Mutating a minibinder against a Paracoccaceae heme oxygenase

The surface that the binder covered on this heme oxygenase from Paracoccaceae was built from helices and their adjoining loops. A methionine-rich helical stretch lay alongside a patch of leucine, isoleucine and phenylalanine, with arginines and acidic residues nearby.

Target sequence: MLDPVTASTDAAAPSLRAALRSDTRPAHEALDMRISPLNLLIAERRDAFCRIHRLGFSTLRAACGGQAAEATGALRRILTVLDEGLCDTAPDAPLPAPRLHPDAVAYLVLGSQMGTEMMRRGLPEDQQTGYFGQEPDMEAWRAFCKRMGGIDSTTPEAARILSDANRAFAIFAAAADRILMLDAQETLLAQAS

Starting binder, 63 residues in three helices: LSGLNPEEKEEFERRFEKFRKKILKDHPEAKGDPGLLAFLLYRHPEVFAEIVEEIIEKREAKR

This is the structural model for those sequences.
Amino acid sequence: MLDPVTASTDAAAPSLRAALRSDTRPAHEALDMRISPLNLLIAERRDAFCRIHRLGFSTLRAACGGQAAEATGALRRILTVLDEGLCDTAPDAPLPAPRLHPDAVAYLVLGSQMGTEMMRRGLPEDQQTGYFGQEPDMEAWRAFCKRMGGIDSTTPEAARILSDANRAFAIFAAAADRILMLDAQETLLAQAS
Amino acid sequence: LSGLNPEEKEEFERRFEKFRKKILKDHPEAKGDPGLLAFLLYRHPEVFAEIVEEIIEKREAKR
Repeated sequence: MLDPVTASTDAAAPSLRAALRSDTRPAHEALDMRISPLNLLIAERRDAFCRIHRLGFSTLRAACGGQAAEATGALRRILTVLDEGLCDTAPDAPLPAPRLHPDAVAYLVLGSQMGTEMMRRGLPEDQQTGYFGQEPDMEAWRAFCKRMGGIDSTTPEAARILSDANRAFAIFAAAADRILMLDAQETLLAQAS
Repeated sequence: LSGLNPEEKEEFERRFEKFRKKILKDHPEAKGDPGLLAFLLYRHPEVFAEIVEEIIEKREAKR
């Protein structure tokens, strides 16, 4: 064996868990910059946030055929709650997307739940409902992270998962761009009435 | 946090409040602005995950 990987105990490659966090950080920050101006205390801004996530998660669901590993149930529940909270807003068709690896979608779903829990704790109690009242699936997250922590980040499948996770963040950024453009148009029309 | 007992929930809240205070120290403009604070916290999903993981690991080490 002449592969440097057999000496990995001397120069440890990061686990896929660690690589997911580090390699997706720029895409995650780009998404955050798009949605951070939304004042969630304003009802229409919360609705825009929820529309972004409904479009993003429905696109991810379509891209993985509804299979998101440990996060499959969480993805289904998230979309059910988003659909209920937005029942008066017609669903947006999913964005065009390539097929995505289920583990990449799981990372987005479970990571989103962790971030939403942090956000909830900054919101007034009367705003902690619907999408913002959901608890994260900690069992799924722990199982996913344990499995990802046991995977060498240098394998071809790991590279595909990392690439697809970045694509999944880009899908959410595209969803944000689309919804925020539509919301601006609706606001201008309402003011003109 | 349904998976944590009352002592563990109290420890989570203590550690979360420490982090919230750090955020407000670093971003004083968020004081009195719950929307901004919510997003500053939102950007740190790893903090929630790490606090919960450490609490559960402490429980498992006792068993």

Every structure and every effect on binding described here came from computation rather than experiment. Each trial mutated the incumbent, meaning the best design up to that point, and was judged against it. Target residues are labelled as such, and all others belong to the binder.

Trial 1. P45V replaced a proline in the loop before helix 3 that rested against target H28 and M114. The modelled interaction got weaker, and the starting design remained the incumbent. Valine touched target M114 and M118, while F19 lost target M118 and F39 lost target I35 and L38. Proline's rigid ring may have held the loop in a shape that positioned other parts of the binder.

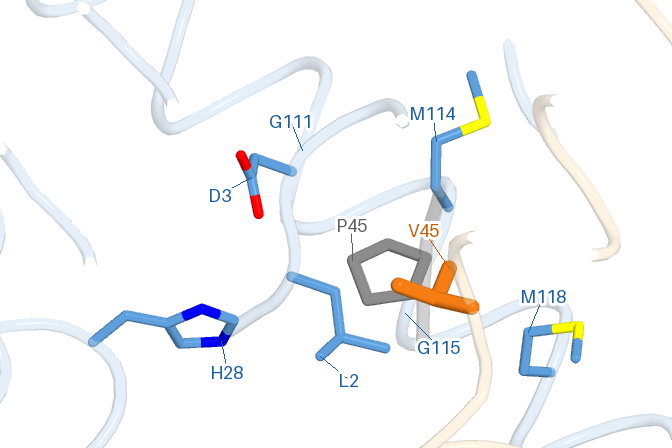
P45V near target H28, M114 and M118, with the old side chain in gray, the new one in orange and target residues in blue. Only one of the repeated predictions is pictured each time, with dashes for its possible hydrogen bonds; the text counts only contacts that most of the models share.

Trial 2. F16E+F39S changed two phenylalanines: F16 in helix 1 lay against target M118 and R121, and F39 in helix 2 sat among target I35, S36, L38, L40, F49 and M119. The predicted interaction weakened, and both mutations were dropped. The variant could not be placed reliably on the target. Loss of hydrophobic packing was a likely cause, although the two effects could not be separated.

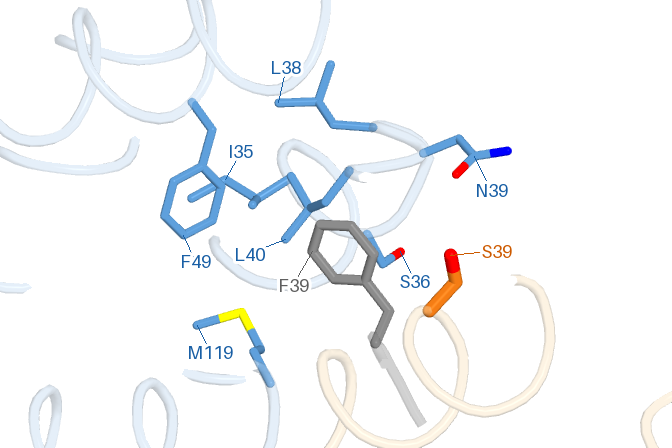
F39S among target I35, S36, L38, L40, F49 and M119.

Trial 3. A38I enlarged a helix 2 alanine that met target M119, G122 and L123. The modelled interaction was essentially unchanged, so alanine stayed. Isoleucine kept those neighbours and reached target L41, but the adjacent F39 lost target F49 and M119. The extra bulk seemed to gain packing at its neighbour's expense.

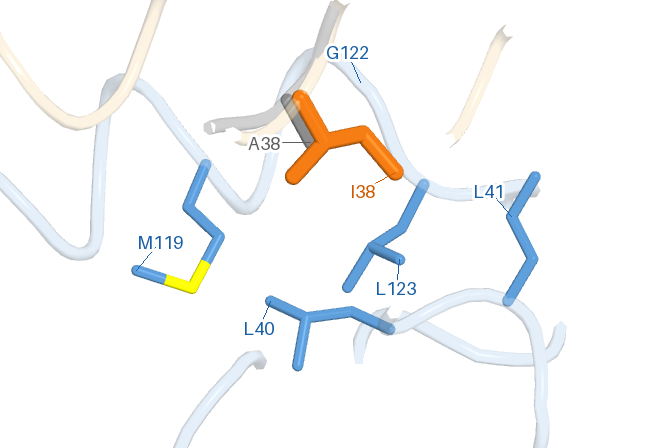
A38I beside target L41, M119, G122 and L123.

Trial 4. F16E+E53K altered the ring lying on target M118 and R121, and reversed the charge of a helix 3 glutamate that formed a salt bridge with target R17. The computed interaction became much weaker, and the incumbent stood. No trustworthy arrangement of the complex emerged. Placing an acid beside methionine and a lysine near arginine could both have been costly.

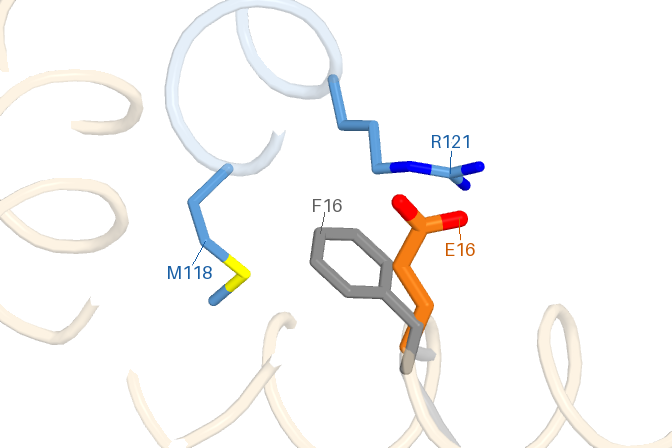
F16E by target M118 and R121, with the variant superimposed on the incumbent's pose.

Trial 5. I56E put an acid in place of a helix 3 isoleucine that leaned on target R142. Predicted binding stayed about level, and the mutation was not kept. Glutamate formed a salt bridge with the same arginine. Exposed charges give up favorable contact with water when they pair, which may explain why the bridge was worth no more than the packing it replaced.

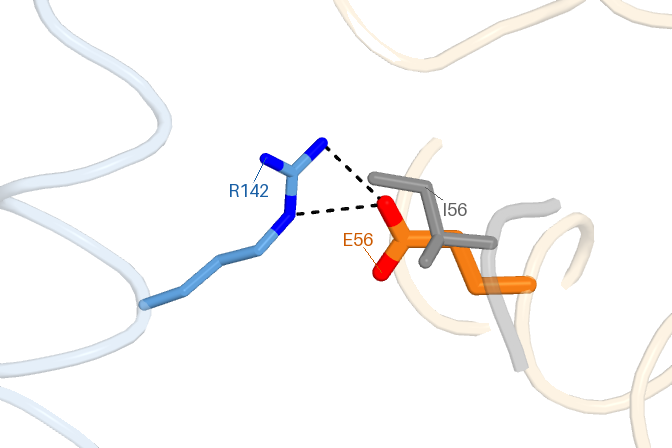
I56E next to target R142.

Trial 6. L41F+H44N changed a helix 2 leucine in contact with target M118 and a loop histidine that only grazed that methionine. There was no appreciable change in the modelled interaction, and neither mutation was retained. Phenylalanine spread across target M118, R121 and G122, asparagine remained marginal, and F39 lost target L38. The larger ring apparently fitted, though gains and losses may have cancelled.

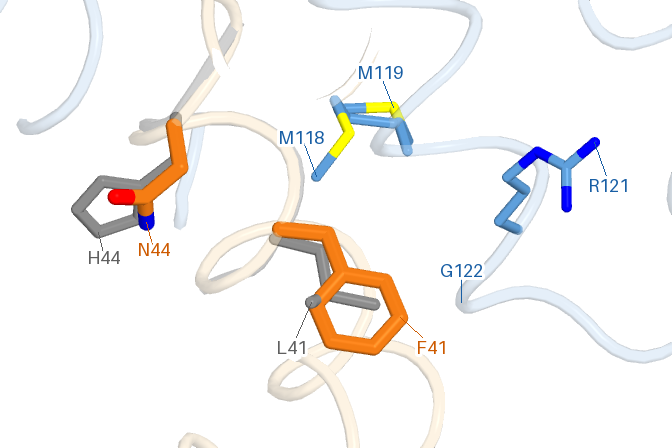
L41F+H44N around target M118, M119, R121 and G122.

Trial 7. R20A shortened a helix 1 arginine that had no consistent contact with the target. The modelled interaction got weaker, so arginine stayed. The variant's position on the target was uncertain, and the incumbent's contacts did not explain the loss. Arginine might have supported the fold or made a fleeting polar contact.

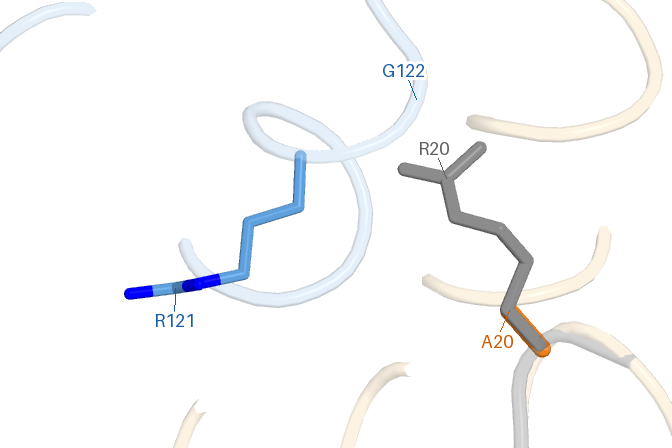
R20A near target R121 and G122, with the variant overlaid on the incumbent's pose.

Trial 8. F48Y added a hydroxyl to a helix 3 ring nestled among target M114, E117, M118, P136 and M138. The predicted interaction grew stronger, and this variant became the incumbent. Tyrosine touched the same residues, so the contacts alone did not account for the gain. Its hydroxyl may have suited the partly polar surroundings while the ring preserved the packing.

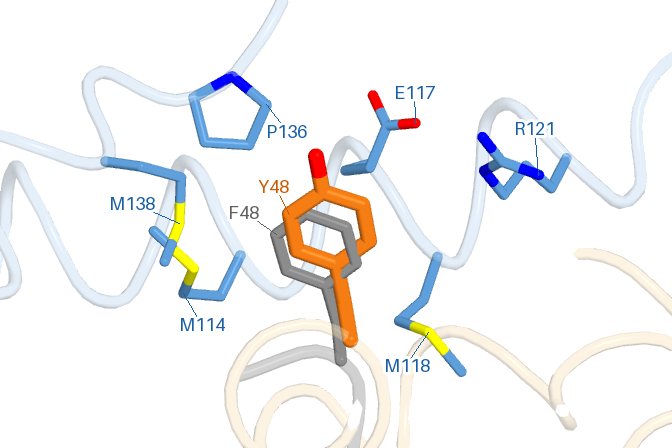
F48Y among target M114, E117, M118, P136 and M138.

Trial 9. H44V replaced the loop histidine that brushed target M118. Modelled binding weakened, and the F48Y design remained the incumbent. Valine also only skimmed that methionine, but F39 lost target L40 and Y42 lost target I35. Since asparagine had been tolerated here alongside L41F, the trouble may have been valine's branching next to the backbone, which could have altered the loop and shifted helix 2.

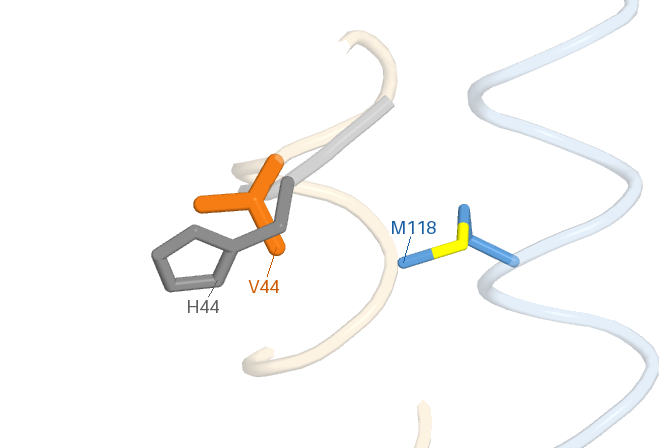
H44V beside target M118.

Trial 10. L37S+Y48Q put polar side chains in place of a helix 2 leucine touching target G122 and the tyrosine set among target M114, E117, M118, P136 and M138. A much weaker computed interaction resulted, and the pair was discarded. No dependable bound structure was obtained. Losing the ring plausibly mattered, but the leucine could also have contributed.

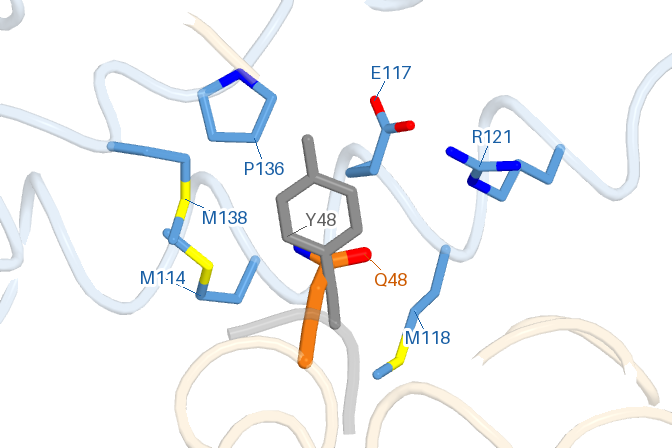
Y48Q amid target M114, E117, M118, P136 and M138.

Trial 11. F16E+Y48V exchanged two rings that shared target M118, with F16 also meeting target R121 and Y48 reaching as far as target P136 and M138. The modelled interaction got much weaker, leaving the incumbent in place. Glutamate still touched target M118 and R121, valine kept the tyrosine's partners except target P136, and L1 gained packing against target P136 and M138. Similar neighbours probably concealed a poorer fit, since neither replacement offered a broad aromatic face.

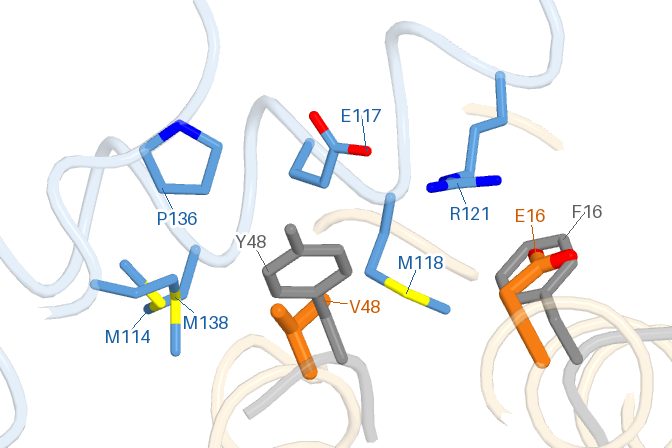
F16E+Y48V with target M114, M118, R121, P136 and M138.

Trial 12. L41V+E60D shortened both the leucine on target M118 and a helix 3 glutamate that formed a salt bridge with target R142. Predicted binding became far weaker, and neither mutation was carried forward. The complex was too uncertain for new contacts to be read. Either shorter side chain might have fallen short of its partner, and valine's lower helix propensity could have added to the cost.

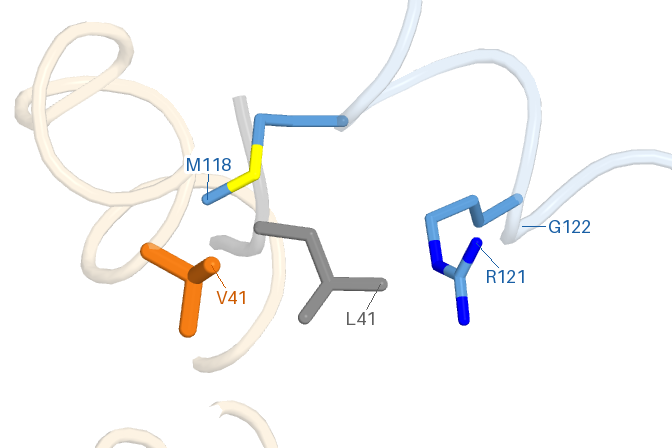
L41V near target M118, R121 and G122.

Trial 13. G35N gave a side chain to a helix 2 glycine that scarcely reached target N39 and L41. The modelled interaction got much stronger, and the new incumbent carried G35N+F48Y. Asparagine hydrogen-bonded to the backbone of target L38 and L40 and rested against target N39. Loops often leave backbone groups available for pairing, and the amide probably anchored helix 2 by satisfying them.

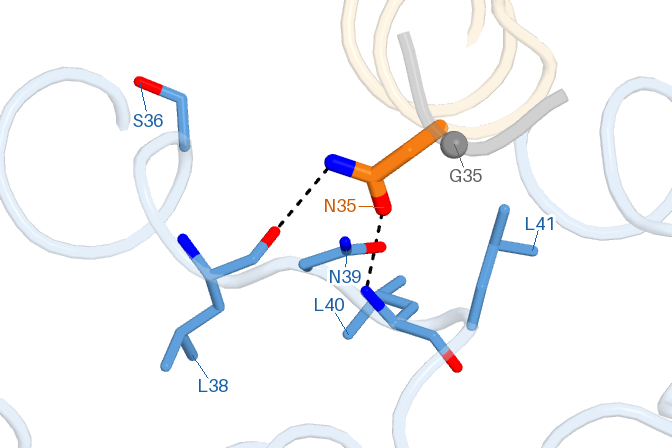
G35N beside target S36, L38, N39, L40 and L41.

Trial 14. Y48F removed the hydroxyl from the ring lying among target M114, E117, M118, P136 and M138. This weakened the computed interaction, so tyrosine was kept. Phenylalanine again had the same partners. The result agreed with trial 8 and showed that the preference for the hydroxyl persisted with N35 present, though no specific bond explained it.

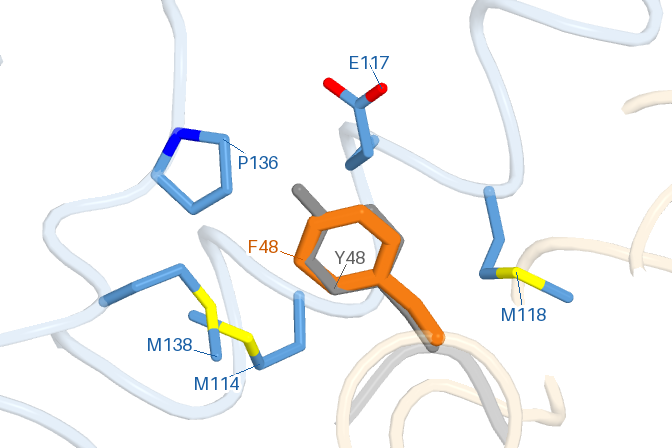
Y48F surrounded by target M114, E117, M118, P136 and M138.

Trial 15. L41P substituted proline for the helix 2 leucine resting on target M118. The predicted interaction weakened sharply, and leucine stayed. Proline made no lasting target contact, while F16 lost target R121, F19 lost target M118 and P34 lost target L41. N35 gained a hydrogen bond to the backbone of target S36, and F39 picked up target L41 and G122. Such widespread change suggested that proline, lacking a backbone NH, had distorted the helix and shifted the binder.

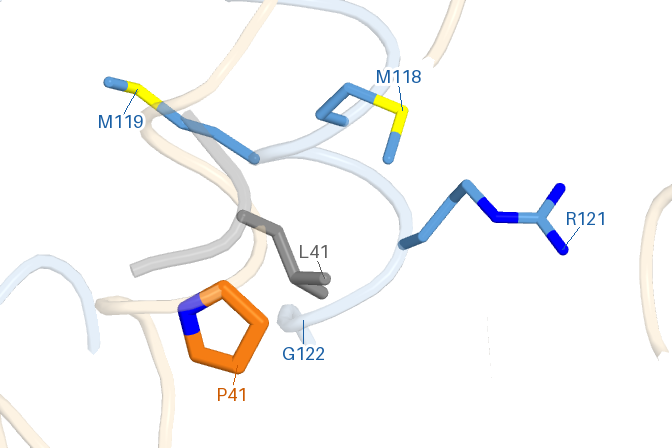
L41P by target M118, M119, R121 and G122.

Trial 16. G3M+R43K changed a glycine in the N-terminal loop that had no regular target partner and a helix 2 arginine that by then only brushed target H28 and D32. The modelled interaction strengthened, and both mutations joined the incumbent. Methionine lay against target M138, E139 and R142, whereas lysine made no persistent contact. N35 gained packing with target L41, A49 with target M138 and E53 with target R142. Meanwhile E46 lost target R21, Y48 lost target M114 and A49 lost target W141. Methionine's added packing was a plausible explanation, but neither mutation was tested alone.

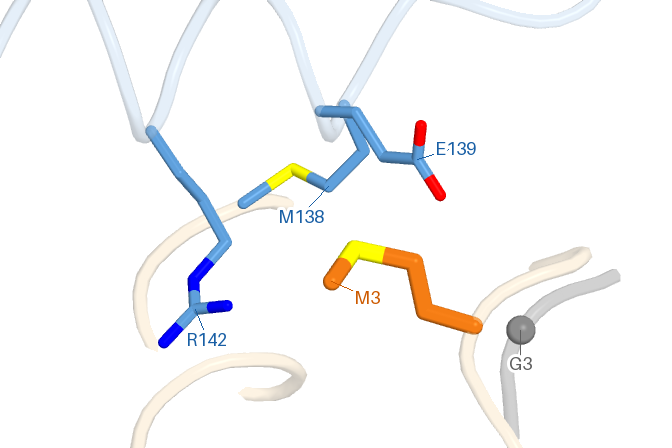
G3M alongside target M138, E139 and R142.

Trial 17. E53D shortened the helix 3 glutamate, which now both lay against target R142 and formed a salt bridge with it. Computed binding held about steady, and glutamate was retained. Aspartate kept the bridge without the packing, suggesting that the extra length added little.

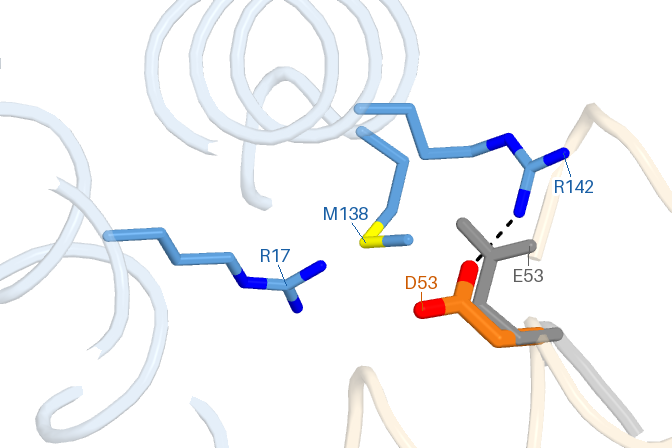
E53D near target R17, M138 and R142.

Trial 18. E13D trimmed a helix 1 glutamate whose charge paired with target R121. The modelled interaction was little changed, and the incumbent stood. Aspartate had no stable target contact, but E46 gained packing and a salt bridge with target R21, and Y48 reached target R121. Either the original bridge contributed little or the new contacts made up for it.

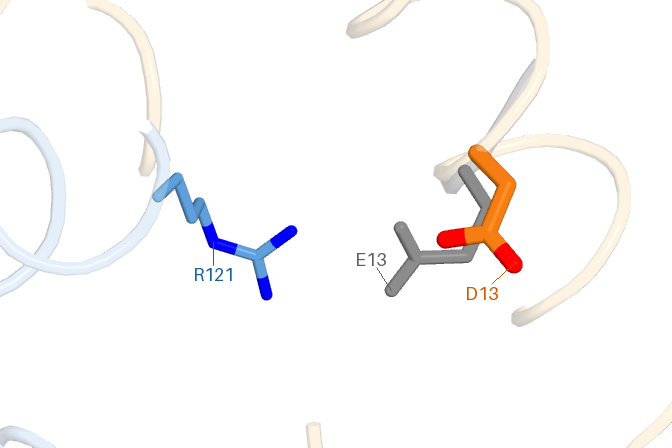
E13D next to target R121.

The best design overall was the incumbent from trial 16, carrying G3M+G35N+R43K+F48Y. Its modelled interaction was much stronger than that of the starting design, and its interface was predicted with confidence.

Final sequence: LSMLNPEEKEEFERRFEKFRKKILKDHPEAKGDPNLLAFLLYKHPEVYAEIVEEIIEKREAKR

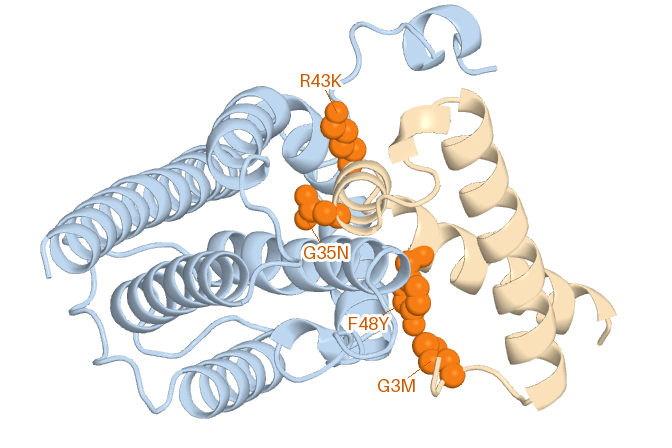
The whole final complex, with the target in pale blue, the binder in pale orange and the side chains of G3M+G35N+R43K+F48Y as orange spheres.

For this target, the predictions favored broad hydrophobic cover over target M118 and M119, supplied by F16, F19, A38, F39, L41, Y42, V47 and Y48. Position 48 did best as an aromatic ring, with tyrosine ahead of phenylalanine. Position 41 suited leucine and appeared to accept phenylalanine, while alanine was enough at 38. The rings at 16 and 39 seemed worth keeping, although they were only changed in paired mutations.

Around that core, the predictions most clearly favored asparagine at 35, hydrogen-bonded to the target's loop backbone. They also favored methionine at 3, against target M138, E139 and R142, when accompanied by lysine at 43. R20 was preferred to alanine, and in the final model it hydrogen-bonded to the backbone of target R121. Adjusting salt bridges at 13, 53 and 56 made little difference. The predictions argued against proline at 41, valine at loop positions 44 or 45, the shortening pair L41V+E60D, and combinations that traded the core's rings for small or polar side chains.